The target was UPF0122 protein Selsp_1448, from Selenomonadaceae.

Target sequence: MLERLFHLAELFDMYGMLLTEKQRRCLELHLFGDFSLAEVGEAVGVSRQAAYDIIHRSEQALEGYEEKLGLLRRLAKEHEELAAIGEAIRKLRTEENDAAIEAVLQRISRLLGAQREVQHDF

Starting nanobody, numbered sequentially along the chain: QLQLVESGGGLVQAGGSMRLSCAASGTVSPDGMGWHRQAPGKQRELVAKIYGDVAYYDDSVKGRFTISRDNTKNTVYLQMNSLKVEDTAVYYCAASNKRLGGETYWGQGTQVTVSS

Predicted complex (target, then binder):
Amino acid sequence: MLERLFHLAELFDMYGMLLTEKQRRCLELHLFGDFSLAEVGEAVGVSRQAAYDIIHRSEQALEGYEEKLGLLRRLAKEHEELAAIGEAIRKLRTEENDAAIEAVLQRISRLLGAQREVQHDF
Amino acid sequence: QLQLVESGGGLVQAGGSMRLSCAASGTVSPDGMGWHRQAPGKQRELVAKIYGDVAYYDDSVKGRFTISRDNTKNTVYLQMNSLKVEDTAVYYCAASNKRLGGETYWGQGTQVTVSS
Repeated sequence: MLERLFHLAELFDMYGMLLTEKQRRCLELHLFGDFSLAEVGEAVGVSRQAAYDIIHRSEQALEGYEEKLGLLRRLAKEHEELAAIGEAIRKLRTEENDAAIEAVLQRISRLLGAQREVQHDF
Repeated sequence: QLQLVESGGGLVQAGGSMRLSCAASGTVSPDGMGWHRQAPGKQRELVAKIYGDVAYYDDSVKGRFTISRDNTKNTVYLQMNSLKVEDTAVYYCAASNKRLGGETYWGQGTQVTVSS
């Protein structure tokens, strides 16, 4: 359950702007606001069952976008490769190349930070 | 990580008003914020919660309490009017960021005592 919630949050951060405004609102209230389905329905002016249907279809849409586009998988793979490259570069450090190594490591760190912002990592 | 700092509790006469504040600090902004309370011998219960511009209130406080949020300060407020002896409880601020693994962060609590 917690792993599913975290997964949906990642999908929402990646693909949420591809949803309709109503889909985004219903999903945000339920997932991030801890609103029950009845509370979501009250907030957006639909029945509890309609709120469930909207949320369910929104979750399916997000999963479908990742199935077709694979952006989360791609970013995860790129993150792993960049981290491994950073470690390999760190092991090459000597007194003679310390400044050059540090410059490369800073560039790698900036790339890893950019990927975290896209995935909403901290 | 989120840290919650509550303020504003104390003693008030029935029919009076009180405002609670809760400031969230940390590396990220919380998604939702809210207030719960726990009276002696009872379980902690939801009082009000807010996400964006949408608020929800327990029936026992509708029309008397107002939750609001200042996103520039990551601070949530609970304006409590027409207080009753039944409102006596420890009030807890709650916040979460579901992208941080979905944990709810709680404040230390602030005592609200309503005397007749």

Every structure and binding outcome here was computed, and none was measured.

## Variant 1: K98H, R99K, G101Y

Three mutations in the binder's CDR3, K98H, R99K and G101Y, were together predicted to destabilize the complex relative to the start. H98 kept target F32 but lost the lysine's packing on L5 and salt bridge to D34. K99 lay against target F122, giving up the arginine's contact with F32 and bridge to D13, while Y101 only grazed the target. The two lost bridges probably contributed, and the start remained the running best.

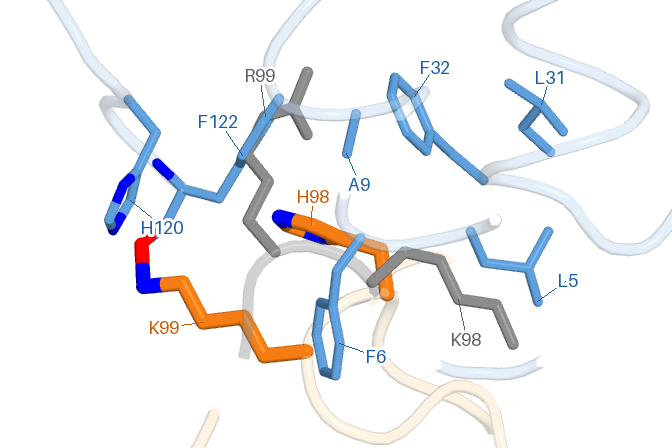
Binder K98H and R99K near target L5, F32 and F122, with old side chains gray, new ones orange and target residues blue. Throughout, dashed lines are the polar contacts of just the one model drawn; the text follows the consensus of the predictions, so the two can differ.

## Variant 2: V28T, K98I

V28T with K98I was predicted to stabilize the complex. Binder position 28, in CDR1, had no steady target contact before or after. I98 gave up the salt bridge to target D34 but still rested on L5 and F32, a nonpolar patch that may suit isoleucine better than lysine. Neither mutation was tested alone, and both were carried forward.

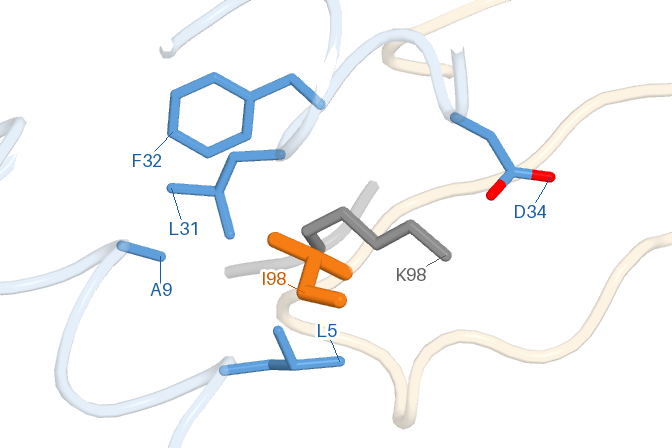
Binder K98I among target L5, A9, L31, F32 and D34.

## Variant 3: Y56A, S96F, R99H

Predicted stability was about unchanged by Y56A, S96F and R99H. In CDR2, A56 still touched target F35 and E39 but no longer E42. In CDR3, F96 reached target F32 and D34, where serine had hardly made contact, and H99 replaced the salt bridge to target D13 with a hydrogen bond. Gains and losses may have cancelled, and none of the mutations was kept.

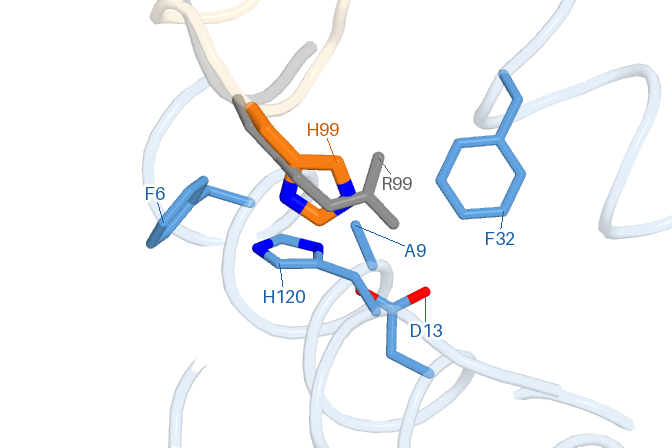
Binder R99H beside target F6, D13, F32 and H120.

## Variant 4: T28V, G32W, G52L

The combination of T28V, G32W and G52L was predicted to stabilize the complex and became the running best. The two binder glycines had offered little contact, whereas W32 in CDR1 lay against target G33 and L52 in CDR2 against target E28. The restored V28 only brushed target H120. Added packing plausibly outweighed the loss of two salt bridges, from binder K49 and K62 to target E39 and E42, though no single mutation could be credited.

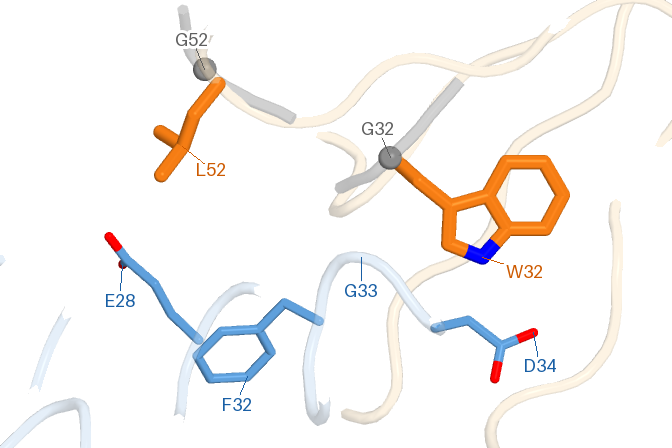
Binder G32W and G52L with target E28, F32, G33 and D34.

## Variant 5: Y51T, L52Y

Y51T and L52Y, both in CDR2, were predicted to destabilize the complex strongly and were dropped. Y51 had spanned target E28, L29, F32 and G33 and hydrogen-bonded to E28. The smaller T51 touched target L29, G33 and F35 but missed E28 and F32. Y52 also left target E28, contacting R25 and hydrogen-bonding to E21, which apparently did not compensate.

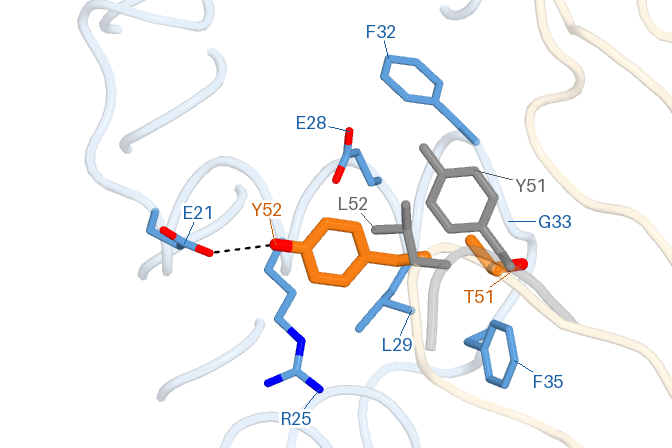
Binder Y51T and L52Y near target E21, R25, E28, L29 and F32.

## Variant 6: Y51T, L52H

Paired with L52H, Y51T was again predicted to destabilize the complex greatly. T51 retained only target L29, H52 traded target E28 for F122, and binder D53 lost its salt bridge to target R25. The shared threonine suggested that the ring at 51 mattered, although both variants also removed L52. The running best stood.

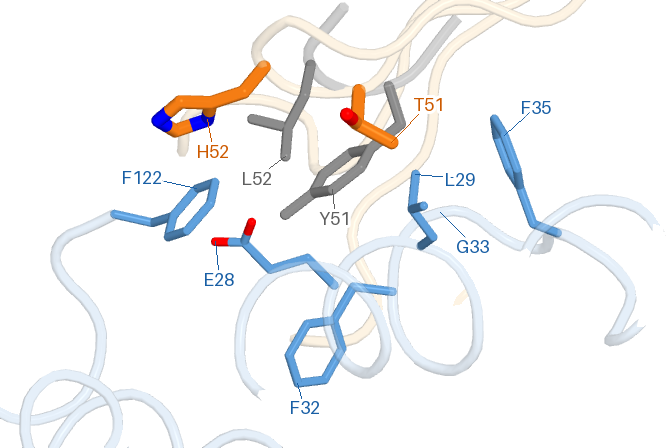
Binder Y51T and L52H with target E28, L29, F32 and F122.

## Variant 7: L52E, I98H

A large destabilization of the complex was predicted for L52E with I98H, and neither was kept. E52 formed a salt bridge to target R25 but sat near the like charge of target E28. H98 hydrogen-bonded to target D13 and touched A9 and F32, abandoning the isoleucine's contacts with L5 and L31. Charge repulsion, lost nonpolar packing or both could have outweighed the new polar contacts.

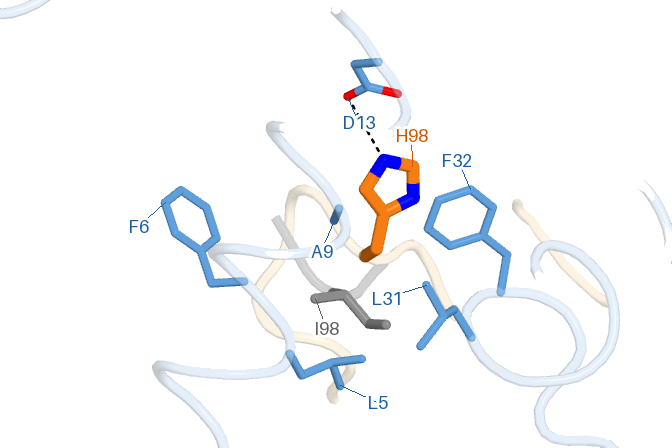
Binder I98H among target L5, A9, D13, L31 and F32.

## Variant 8: L52E, D53E, I98H

L52E, D53E and I98H were likewise predicted to destabilize the complex severely relative to the running best, which was retained. E52 again lay close to both R25 and E28 of the target, and H98 again missed target L5 and L31. Binder D53 had formed a salt bridge with target R25, but the longer E53 found no steady partner despite having the same charge.

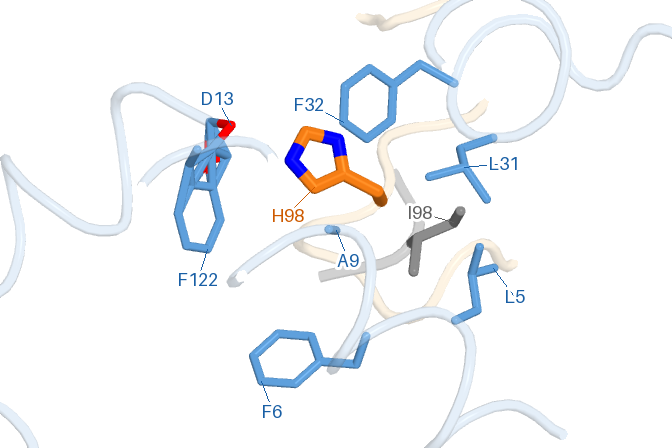
Binder I98H near target L5, A9, L31, F32 and F122.

## Variant 9: V28Q, Y51H, V54M

Together, V28Q, Y51H and V54M were predicted to destabilize the complex and were discarded. Q28 made no lasting contact. H51 preserved most of the tyrosine's contacts, including the hydrogen bond to target E28, but lost L29. M54 touched target R25 and L29, leaving F35 and A43, which valine had covered. Thinner CDR2 packing on this nonpolar surface was a plausible cause.

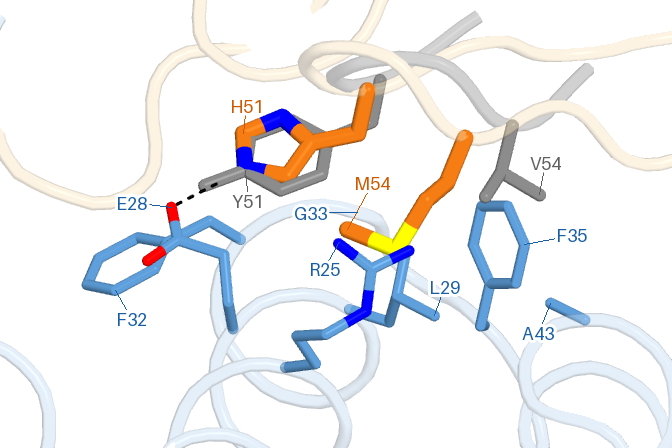
Binder Y51H and V54M with target R25, E28, L29, F35 and A43.

## Variant 10: R99L

On its own, R99L was predicted to destabilize the complex. The arginine had formed a salt bridge with target D13 while lying against F32, whereas leucine merely skimmed target F6. This CDR3 position seemed to need a side chain able to reach and bond with the aspartate, as histidine had in variant 3. R99 stayed.

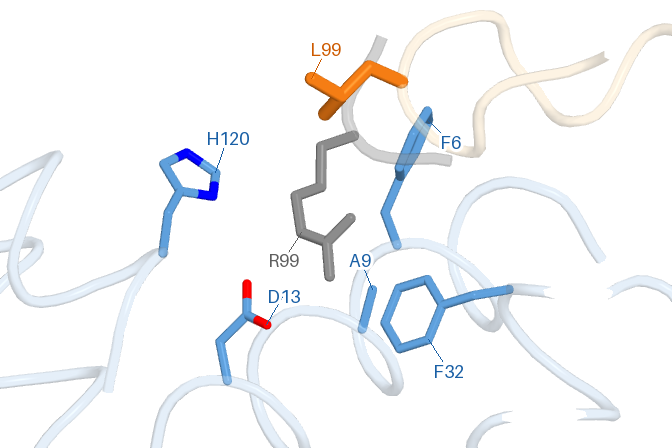
Binder R99L beside target F6, D13 and F32.

## Variant 11: Y51F, A55G

Y51F with A55G was predicted to leave the complex about as stable as the running best, which it did not replace. F51 covered target E28, L29, F32 and G33 as tyrosine had, without the hydrogen bond to E28. Binder position 55 only grazed target F35 either way. The ring at 51 therefore appeared to matter more than its hydroxyl.

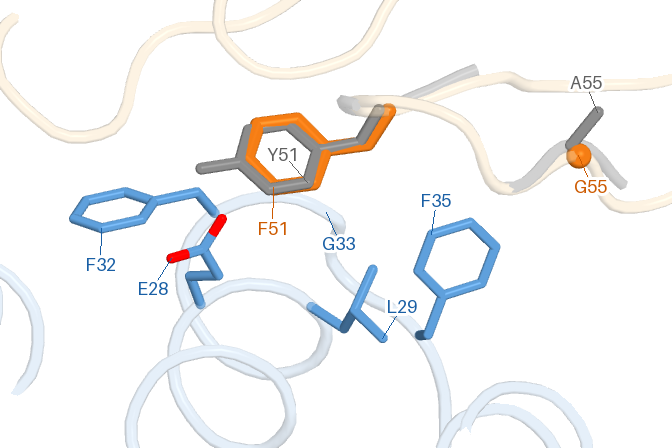
Binder Y51F and A55G near target E28, L29, F32, G33 and F35.

## Variant 12: D31V

The single CDR1 mutation D31V was predicted to destabilize the complex and was not kept. Both side chains rested on target F32, so the local contacts did not explain the result. Elsewhere, binder L52 and V54 lost target E28 and A43, respectively, while two salt bridges returned, hinting at a small shift across the interface.

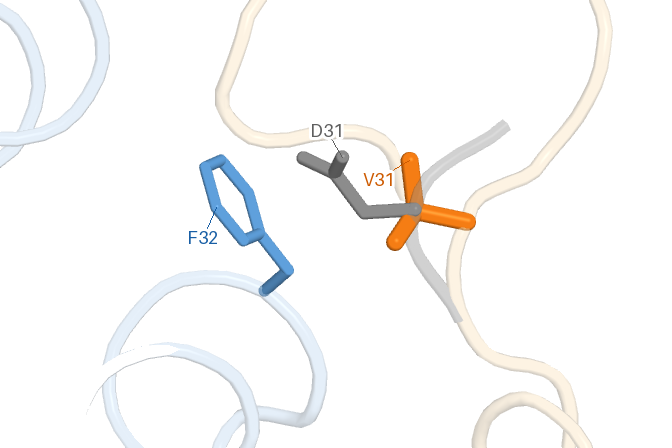
Binder D31V next to target F32.

## Variant 13: V28N, K49F, Y51K

V28N, K49F and Y51K were predicted to destabilize the complex sharply, leaving the running best in place. The binder could not be placed reliably on the target, so no new contacts could be assigned. K49 had hydrogen-bonded to the backbone of target G33 and D34, which a phenylalanine side chain cannot do. Losing those bonds along with the Y51 ring may have removed the main CDR2 anchors.

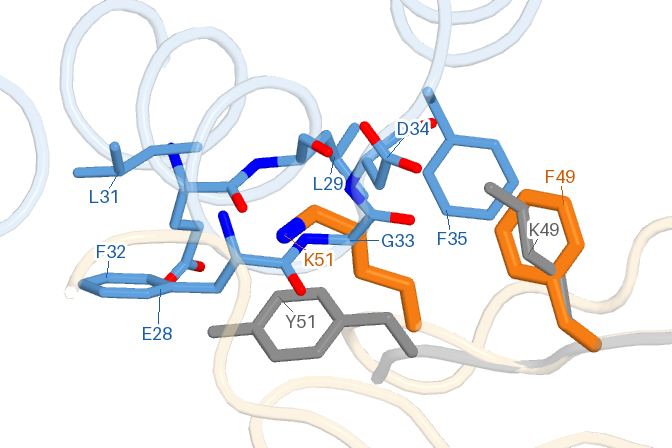
Binder K49F and Y51K, laid onto the running best's pose, near target E28, F32, G33, D34 and F35.

## Variant 14: K49I

K49I alone was predicted to destabilize the complex. The lysine had bonded to the backbone of target G33 and D34 and leaned on F35. With isoleucine, the binder took a different pose in which I49 met target M17 and L18. This suggested that the lysine's amino group helped position CDR2 on the target loop, and K49 was retained.

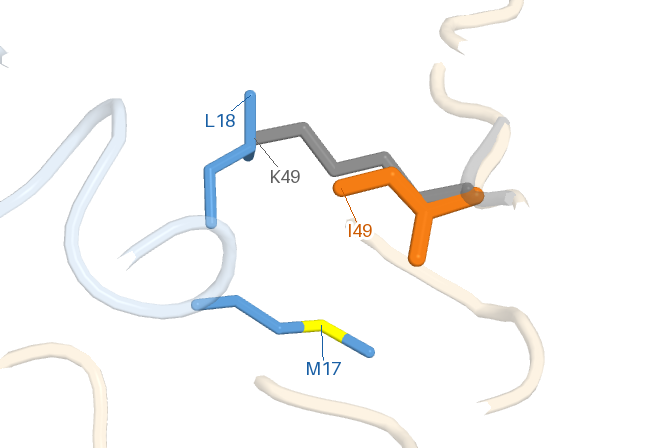
Binder K49I near target M17 and L18, with the old binder laid onto the new pose.

## Variant 15: Y56K

Y56K, in CDR2, was predicted to stabilize the complex and joined the running best. By this stage the tyrosine only brushed target F35 and E39. Lysine lay against both and formed a salt bridge with E39, its aliphatic stem and positive tip suiting an aromatic ring beside an acid. That apparently outweighed the loss of binder Y51's hydrogen bond to target E28 and binder I98's contact with target F32.

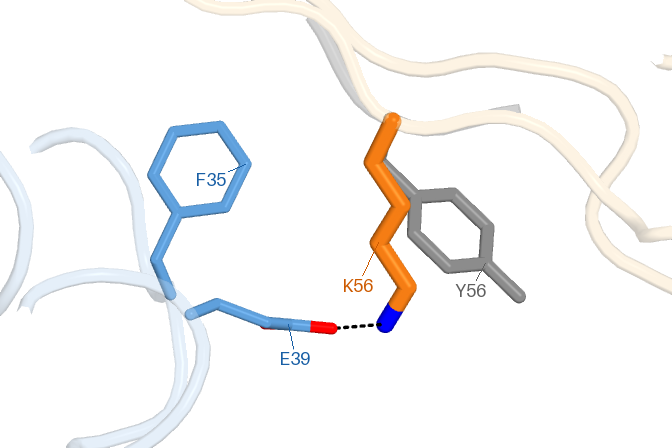
Binder Y56K with target F35 and E39.

## Variant 16: W32Y, Y51W

Two aromatic exchanges, W32Y and Y51W, were predicted to destabilize the complex and were not adopted. Y32 added contact with target D34 and a backbone-to-backbone hydrogen bond with F32. W51 bonded to the backbone of target E28 but lost the tyrosine's packing on E28 and F35. The larger ring may have fitted less well, though the contacts did not settle which mutation was responsible.

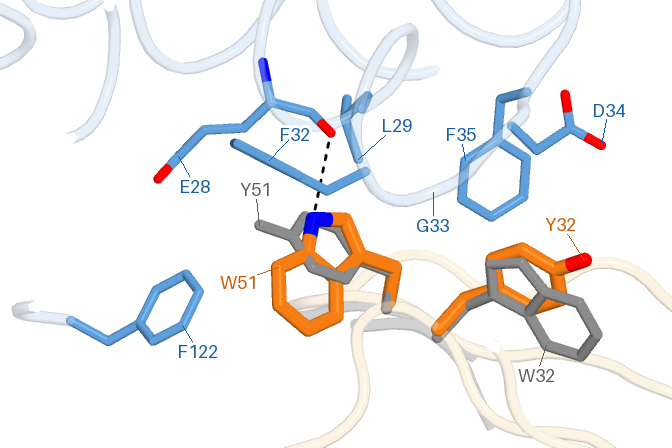
Binder W32Y and Y51W among target E28, F32, G33, D34 and F35.

## The final design

Variant 15 ranked highest. It differed from the start by G32W, G52L, Y56K and K98I, which together were predicted to stabilize the complex greatly, and its interface was modelled with confidence.

Final sequence: QLQLVESGGGLVQAGGSMRLSCAASGTVSPDWMGWHRQAPGKQRELVAKIYLDVAKYDDSVKGRFTISRDNTKNTVYLQMNSLKVEDTAVYYCAASNIRLGGETYWGQGTQVTVSS

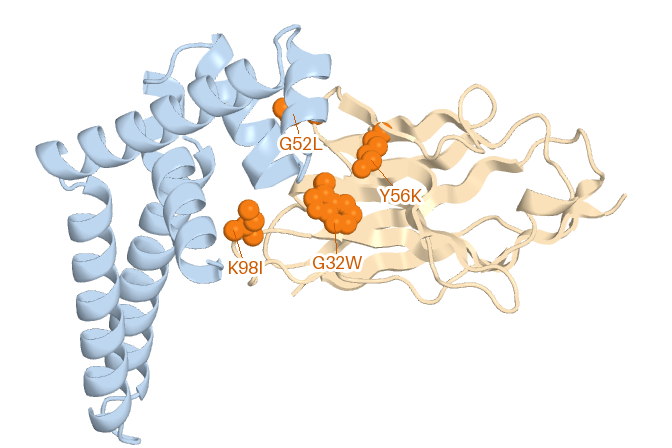
The whole final complex, with the target pale blue, the binder pale orange and side chains that differ from the start as orange spheres.

## What the target wanted from a binder

The predictions favored a binder whose CDR2 covered target E28 to F35, where a helix runs into a loop. Binder K49 bonded to the backbone there, tyrosine or phenylalanine at 51 spread over target L29, F32 and G33, and binder V54 met target L29, F35 and A43. Around this core, the best design had tryptophan at 32, leucine at 52 and a nonpolar isoleucine at 98, each introduced alongside other mutations. It also matched charges, pairing binder D53, K56 and R99 with target R25, E39 and D13, respectively.

Single mutations argued against aliphatic replacements for binder D31, K49 and R99. With less certainty, because they came in combinations, the predictions also disfavored threonine, histidine, lysine or tryptophan at 51, histidine at 98, and an acid at 52 beside target E28. Extra salt bridges were not enough in themselves, as several variants gained them while losing packing and were predicted to be less stable.